Scientist: The target is thiamine pyrimidine synthase, and the binder is a nanobody. Both are numbered sequentially along the chains shown.
Target sequence: MMTLTERGITRPADLRGRSIGSSGLASDEALLSTILAVDGVALADVEIVNVGYDLLPAIASGRVDAVTGVYWNHETLIADREGYDVSLIRFEEWGVPPFYELVLVASEETVATRPELVTALVSAMGAGYVAAAADPAAALAALSAASPDLDVELETQAIPLSASTWLDASGQFGTQSAERWTAFGGWLAGNGLIPADLDLAAAWYPGAPASPAGTPVATPAGTPVATPVGQ
Starting nanobody: QVQLVESGGGLVQAEGSLRLSCLVSGDIRIYIGMGWYRQAPGKQREFVARISWSGITNYADSVRGRFTISKDNSKKTLYLQMGSLQPEDTAVYYCRLLSDRSYWGQGTQVTVSS

This is the structural model for those sequences.
Amino acid sequence: MMTLTERGITRPADLRGRSIGSSGLASDEALLSTILAVDGVALADVEIVNVGYDLLPAIASGRVDAVTGVYWNHETLIADREGYDVSLIRFEEWGVPPFYELVLVASEETVATRPELVTALVSAMGAGYVAAAADPAAALAALSAASPDLDVELETQAIPLSASTWLDASGQFGTQSAERWTAFGGWLAGNGLIPADLDLAAAWYPGAPASPAGTPVATPAGTPVATPVGQ
Amino acid sequence: QVQLVESGGGLVQAEGSLRLSCLVSGDIRIYIGMGWYRQAPGKQREFVARISWSGITNYADSVRGRFTISKDNSKKTLYLQMGSLQPEDTAVYYCRLLSDRSYWGQGTQVTVSS
């Protein structure tokens, strides 16, 4: 969540009686309800305004006091470049379990019948992220070639800023944990975002090197949740 | 983990000058922005000056033209050059670094005597 520092919003309690801009995603209310509850604030004690993707204009104009759905490694860079003094409230600091934001998905049939294809793709993506983390300038050149309208100044800063999120502590791409998926899946089910009886163990596929010789087919990834691709 | 250590505070007479330093320790590869904030006794912390990742500087109206923010990336140090100091500038001065969150120093006392 992002706000202007001058508004004095530093914790969920400070949101009481305030307006919050959201992109209109169904998960936004669940995220807000979770963090507000840590400070004893009811969701009804805040005004939620759908601002679409006009996040920075909405807080800058005063239409809302804070916005959710920001990427700290993108929207905050834009706000800072435009001369706004911003503050962040991080959901994972206020009771939201850690989750993977972007995931790679494949059909259950593809995982079951072509596990070597899944492994090869995850390995190729991992090599790309490792190379980009080691040489941000080369990553920018490749991204600029693929996207001619790229904001090169912004991405020059955003790529190295984001690189810390792509790899685990051992420098590996695509590592996942059952504990993290169980915690996030429990949070999703508790908020009515997924069925309470959904088999979470069947919903993600370990693309990580936990069993590289026997490339896992144990957990089909037909529905998205599982491979960290950076945020 | 990022740590910030302010230095260069002290007692100075009105119309005097002081230079604050903020040493960034730990492994920070990039930042979004850095700034100086201050808190006078009985008041809320207020913005003083900032420098963005793009090099854009902003100042509070109360310090504009008297204070200059700068950084030395090779020394991992943020500076605040304070000139024409007034008793109203008496406060604890805090360094801030914005990355994935705000990181704050412990503060350095500046006291301006009349």
The structures and binding outcomes we discuss all come from a structure prediction model; none were measured. The first variant makes three edits to the starting design: R to S at position 29 in CDR1, W to I at position 53 in CDR2, and R to N at position 96 in CDR3. How does it fare?

Colleague: It ranks far worse than the starting design, which therefore remains the best design so far. In that design, W53 lies against the target's L77, D80, R81, E153, L154 and Q157. Its side chain hydrogen-bonds to the backbone of L77, and its own backbone bonds to D80. R96 forms a salt bridge with the target's D85 and a side-chain hydrogen bond to the backbone of V86, while R29 only grazes S164. The model can't place the variant reliably, so its new contacts can't be read. One likely factor is that N96 has no charge to pair with D85, but the three edits can't be separated.

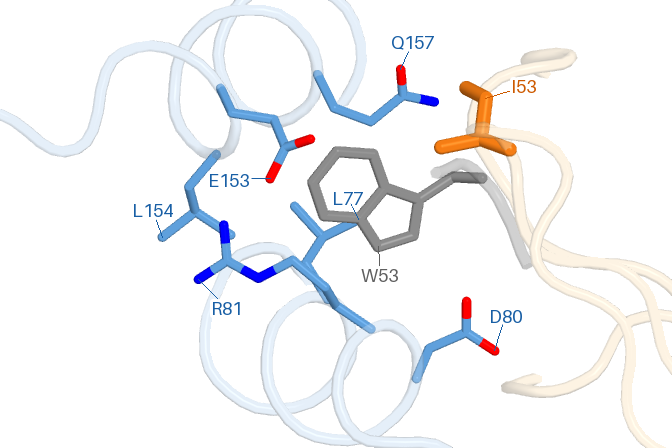
Close-up of W to I at position 53, laid onto the earlier design's pose, with the old side chain in gray, the new one in orange and target residues L77, D80, R81, E153, L154 and Q157 in blue. The close-ups each come from a single predicted structure, whose polar contacts are dashed; the text follows the consensus of the predictions, so the two can differ.

Scientist: Next, I to T at position 32 in CDR1, S to G at position 54 in CDR2 and R to L at position 101 in CDR3, again on the starting design. What happens?

Colleague: This one also ranks far worse, so nothing is carried forward. Before the edits, I32 sits among W72, T76, L77, D80 and L161 of the target. R101 forms a salt bridge with the target's E93 and lies along R90, despite their like charges. S54 makes only slight contact with R81. Again there is no dependable model of the variant bound. L101 can't form the charge pair with E93, which may contribute, though no single edit can be blamed.

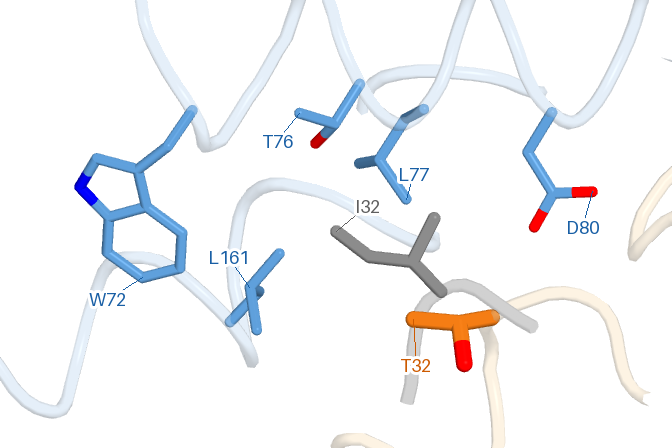
Close-up of I to T at position 32, with target residues W72, T76, L77, D80 and L161.

Scientist: What about I to S at position 30 and G to S at position 33, both in CDR1, together with I to K at position 56 in CDR2?

Colleague: That variant is predicted to bind better, and all three edits carry forward in the new best design so far. The contacts don't readily show why. I30 touches the target's P160 and L161, whereas S30 keeps only L161. K56 has a looser hold on R81 than I56 had, and position 33 stays at the edge of D80. The one visible gain is at an unedited residue: S52 now hydrogen-bonds to D80. That may help, but it can't be credited to any one edit.

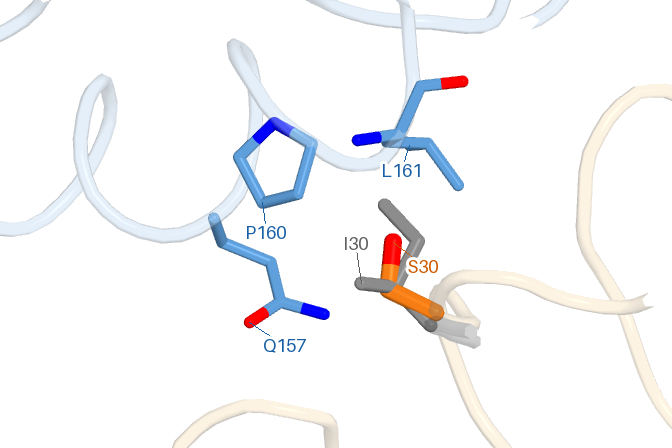
Close-up of I to S at position 30, with target residues Q157, P160 and L161.

Scientist: Building on that, the next variant has R to N at position 50 in CDR2, plus S to F at position 99 and R to H at position 101, both in CDR3. Does it hold up?

Colleague: No, it ranks far worse than the best design so far, which stays unchanged. There, R50 forms salt bridges with the target's D80 and D85, and its side chain hydrogen-bonds to the backbone of G83. R101 pairs with E93, and S99 sits lightly near W72, L88 and L161. The model finds no trustworthy placement for the variant. N50 is uncharged and can't replace those salt bridges, a plausible part of the loss, but the edits were made together.

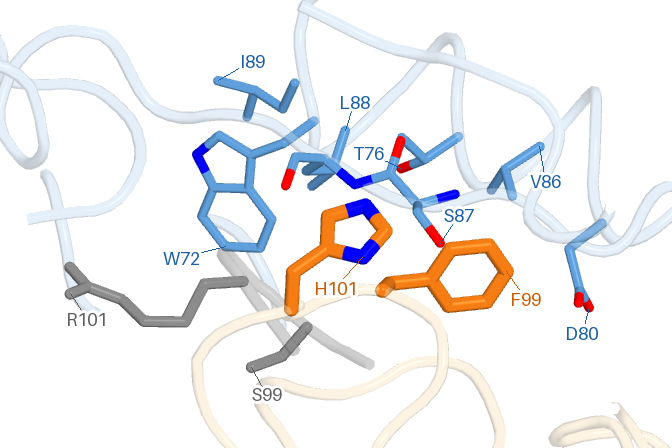
Close-up of R to H at position 101 and S to F at position 99, laid onto the earlier design's pose, with target residues W72, T76, D80, V86, S87, L88 and I89.

Scientist: Now a single edit: K to R at position 56 in CDR2. Does it change anything?

Colleague: Overall, hardly: it ranks about the same, and K56 is kept. The contacts do shift. K56 has only a light touch on the target's R81, while R56 lies against R81 and forms salt bridges with D80 and E153. Y37 and F47 also move against D85, and R50 bonds to the backbone of Y84. In exchange, W53 loses its hydrogen bond to L77 and its contacts with L77 and D80. The gains and losses may roughly cancel.

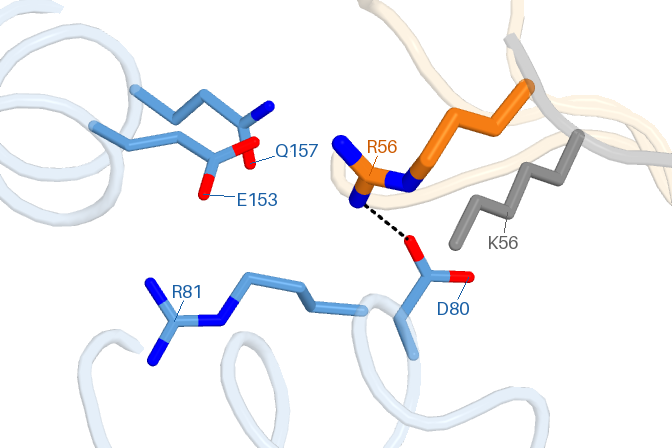
Close-up of K to R at position 56, with target residues D80, R81, E153 and Q157.

Scientist: Then S to G at position 30 in CDR1, with S to A at position 99 and D to S at position 100 in CDR3?

Colleague: It's predicted to bind worse, so these edits are dropped. G30 has a weaker contact with the target's L161 than S30 did. A99 keeps the same light contacts as S99, and S100 keeps both D100's contact with W72 and its backbone hydrogen bond to R90. Elsewhere, R101 no longer lies against R90. Removing the negative charge of D100 close to the positive R90 may matter, but the grouping leaves that open.

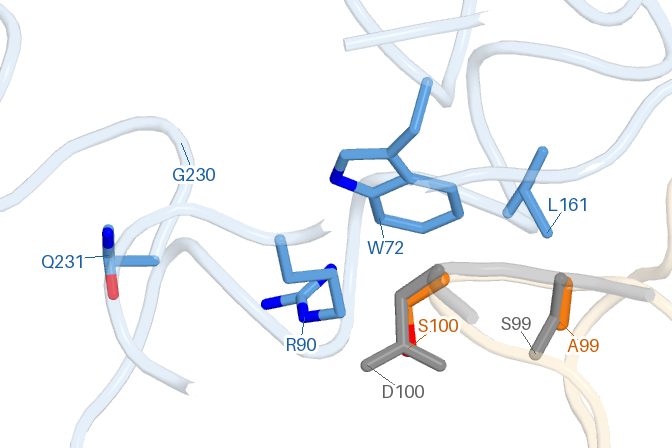
Close-up of D to S at position 100 and S to A at position 99, with target residues W72, R90, L161, G230 and Q231.

Scientist: The next variant has S to A at position 30 and I to V at position 32, both in CDR1, and L to N at position 98 in CDR3. Where does it land?

Colleague: It ranks better, and becomes the best design so far with all three edits. A30 reaches both P160 and L161 of the target, where S30 touched only L161. V32 keeps T76, L77 and D80 but gives up W72 and L161. N98 trades L98's contacts with V86 and L88 for a side-chain hydrogen bond to the backbone of V86. R96 adds hydrogen bonds to T5 and S87, while R50 loses its salt bridge with D85. Alanine's nonpolar side chain plausibly suits P160 and L161 better than serine's, though the improvement belongs to the group.

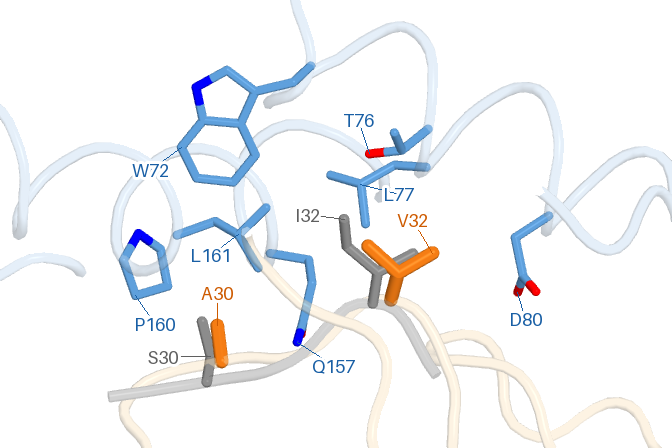
Close-up of I to V at position 32 and S to A at position 30, with target residues W72, T76, L77, D80, Q157, P160 and L161.

Scientist: And R to K at position 29 in CDR1, on its own?

Colleague: There's little to separate them: the variant ranks about the same, so R29 stays. R29 makes slight contact with the target's A133 and P160, and K29 with P160 alone. Both side chains are positively charged and sit at the margin here, which probably explains the small effect.

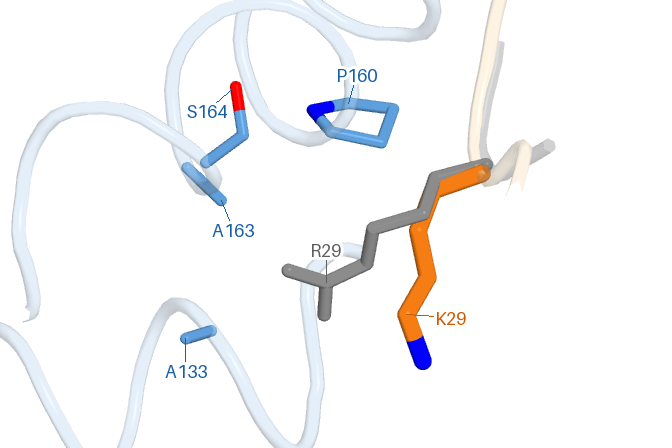
Close-up of R to K at position 29, with target residues A133, P160, A163 and S164.

Scientist: Another single edit: S to I at position 54 in CDR2. Better or worse?

Colleague: Better. It replaces the best design so far, and I54 is carried forward. S54 has no steady contact with the target, whereas I54 lies against R81. R50 loses its hydrogen bond to the backbone of G83, yet the variant still comes out ahead. Because this edit stands alone, the predicted gain can be assigned to it; the larger side chain probably covers R81 in a way serine can't.

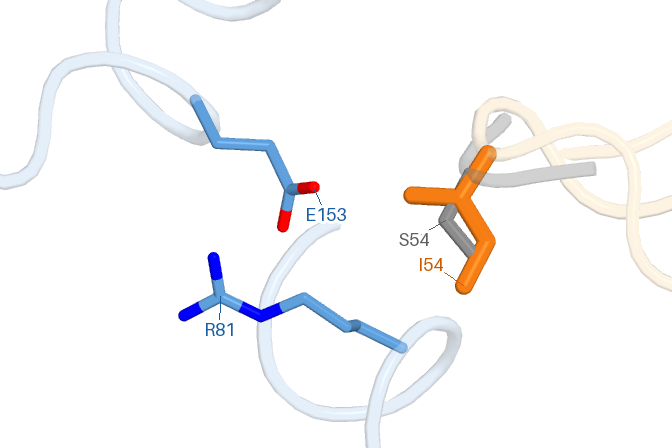
Close-up of S to I at position 54, with target residues R81 and E153.

Scientist: With I54 in place, what does S to K at position 99 in CDR3 do?

Colleague: That single edit ranks far worse, so S99 stays. The listed contacts don't explain the drop: K99 makes the same light contacts with the target's W72, L88 and L161 as S99 does. A tentative reading is that a long, charged side chain is poorly suited to those nonpolar neighbors.

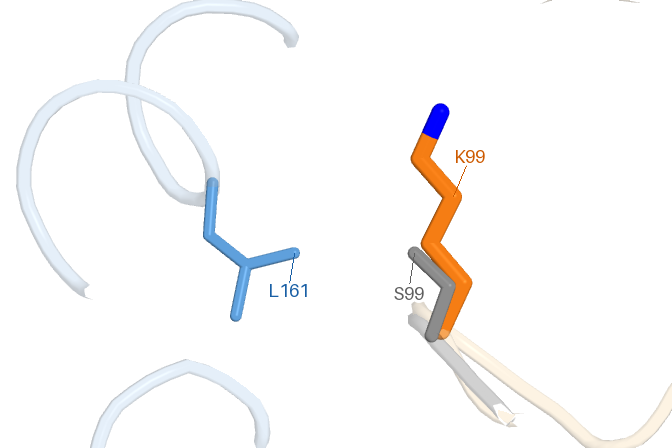
Close-up of S to K at position 99, with target residue L161.

Scientist: How about R to F at position 29 in CDR1, S to D at position 99 and S to R at position 102, the last two in CDR3?

Colleague: The trio is predicted to bind far worse, and none of it is kept. In the best design so far, R29 now lies against the target's P160 and A163, S99 sits near W72, L88 and L161, and S102 lightly meets S87. The variant's own pose is too uncertain to interpret. D99 would put a charge beside nonpolar residues, one possible contributor among three.

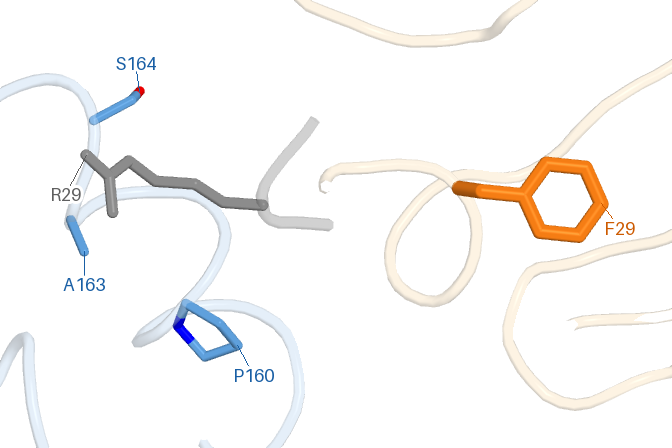
Close-up of R to F at position 29, laid onto the earlier design's pose, with target residues P160, A163 and S164.

Scientist: Next comes V to I at position 32 in CDR1, with W to Y at position 53 and I to S at position 54 in CDR2. What does the prediction say?

Colleague: Far worse again, so V32, W53 and I54 remain. I32 regains contact with the target's L161, and R50 recovers its salt bridge with D85 and its bond to the backbone of G83. Against that, Y53 retains only a faint contact with Q157 out of everything W53 held, and S54 no longer covers R81. Y31's backbone hydrogen bond to Q157 and S52's bond to D80 also disappear. I32 and S54 both featured in earlier best designs, so suspicion falls on Y53, whose smaller aromatic side chain may not replace tryptophan's. No variant isolates it, however.

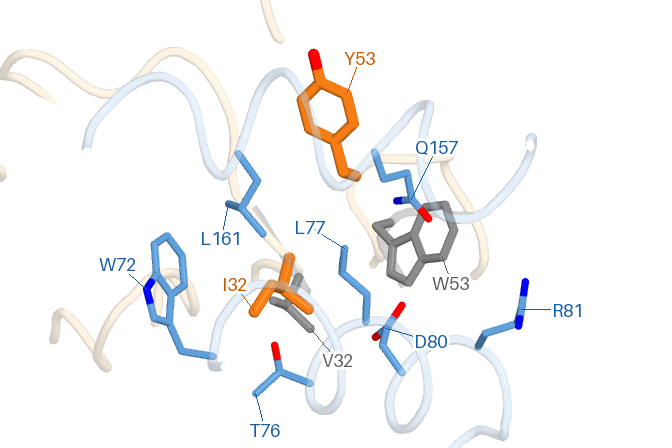
Close-up of V to I at position 32 and W to Y at position 53, with target residues W72, T76, L77, D80, R81, Q157 and L161.

Scientist: And V to A at position 32 and S to K at position 33 in CDR1, combined with N to W at position 98 in CDR3?

Colleague: This variant ranks far worse, leaving the best design so far as it was. There, V32 rests on the target's T76, L77 and D80, S33 is just within reach of D80, and N98 hydrogen-bonds through its side chain to the backbone of V86. The model offers no reliable bound structure for the variant. W98 is far bulkier than asparagine and may not fit, but the result doesn't say which edit does the damage.

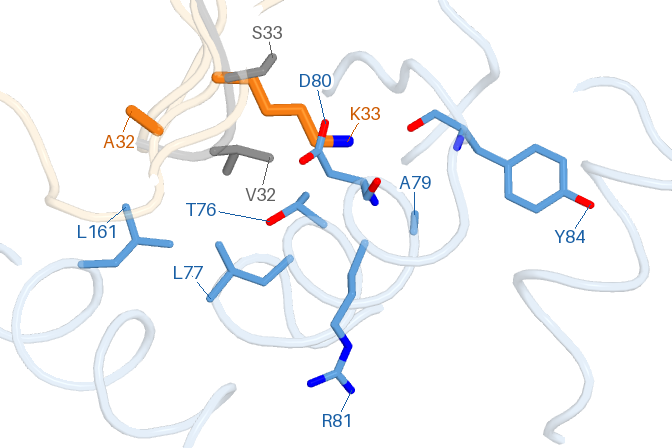
Close-up of V to A at position 32 and S to K at position 33, laid onto the earlier design's pose, with target residues T76, L77, A79, D80, R81, Y84 and L161.

Scientist: Then S to N at position 52 and I to G at position 54 in CDR2, with S to L at position 99 in CDR3?

Colleague: It's predicted to bind far worse, and all three edits are set aside. S52 hydrogen-bonds to the target's D80, I54 covers R81, and S99 lies near W72 and L161. With no dependable pose, the replacements' contacts are unknown. G54 has no side chain to cover R81, a likely part of the loss, though not a proven one.

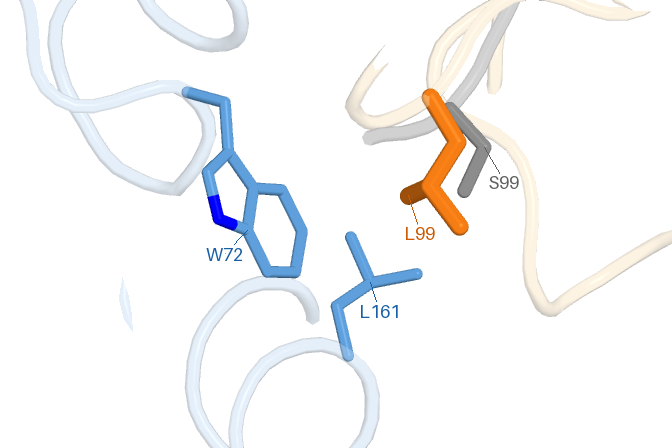
Close-up of S to L at position 99, with target residues W72 and L161.

Scientist: So which design is the overall best?

Colleague: The one that took I at position 54. Relative to the start it carries A30, V32, S33, I54, K56 and N98, and it ranks far better.
Overall best design: QVQLVESGGGLVQAEGSLRLSCLVSGDIRAYVSMGWYRQAPGKQREFVARISWIGKTNYADSVRGRFTISKDNSKKTLYLQMGSLQPEDTAVYYCRLNSDRSYWGQGTQVTVSS

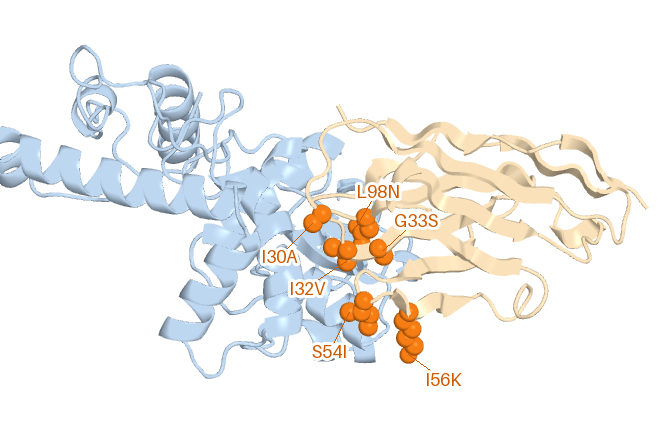
The whole final complex, with the target in pale blue, the binder in pale orange and the side chains that differ from the start as orange spheres.

Scientist: What does this target want from a binder, then?

Colleague: The predictions favor a broad tryptophan at position 53, lying across L77, D80, R81, E153, L154 and Q157; both variants that replace it rank far worse, though always alongside other edits. They also favor positive side chains facing the target's acids: R50 toward D80, R96 toward D85 and R101 toward E93. Every variant lacking one of these charges ranks far worse, again only in combinations.

In CDR1, a small nonpolar residue at position 30 looks suited to P160 and L161, and valine or isoleucine at position 32 to T76, L77 and D80. At position 29, arginine and lysine are interchangeable. In CDR2, isoleucine at position 54 has the clearest support, since that edit was tried alone: it covers R81. Serine at position 52 is worth keeping for its bond to D80, while lysine and arginine at position 56 perform alike.

In CDR3, N98 suits the backbone of V86, and D100 sits well beside W72 and R90, though neither was tested alone. Position 99 calls for caution: lysine alone ranks far worse, and every group that replaces S99 also loses ground, so the predictions favor leaving that serine in place. Above all, they advise against giving up the tryptophan or the arginine charges, and against putting a charge at position 99.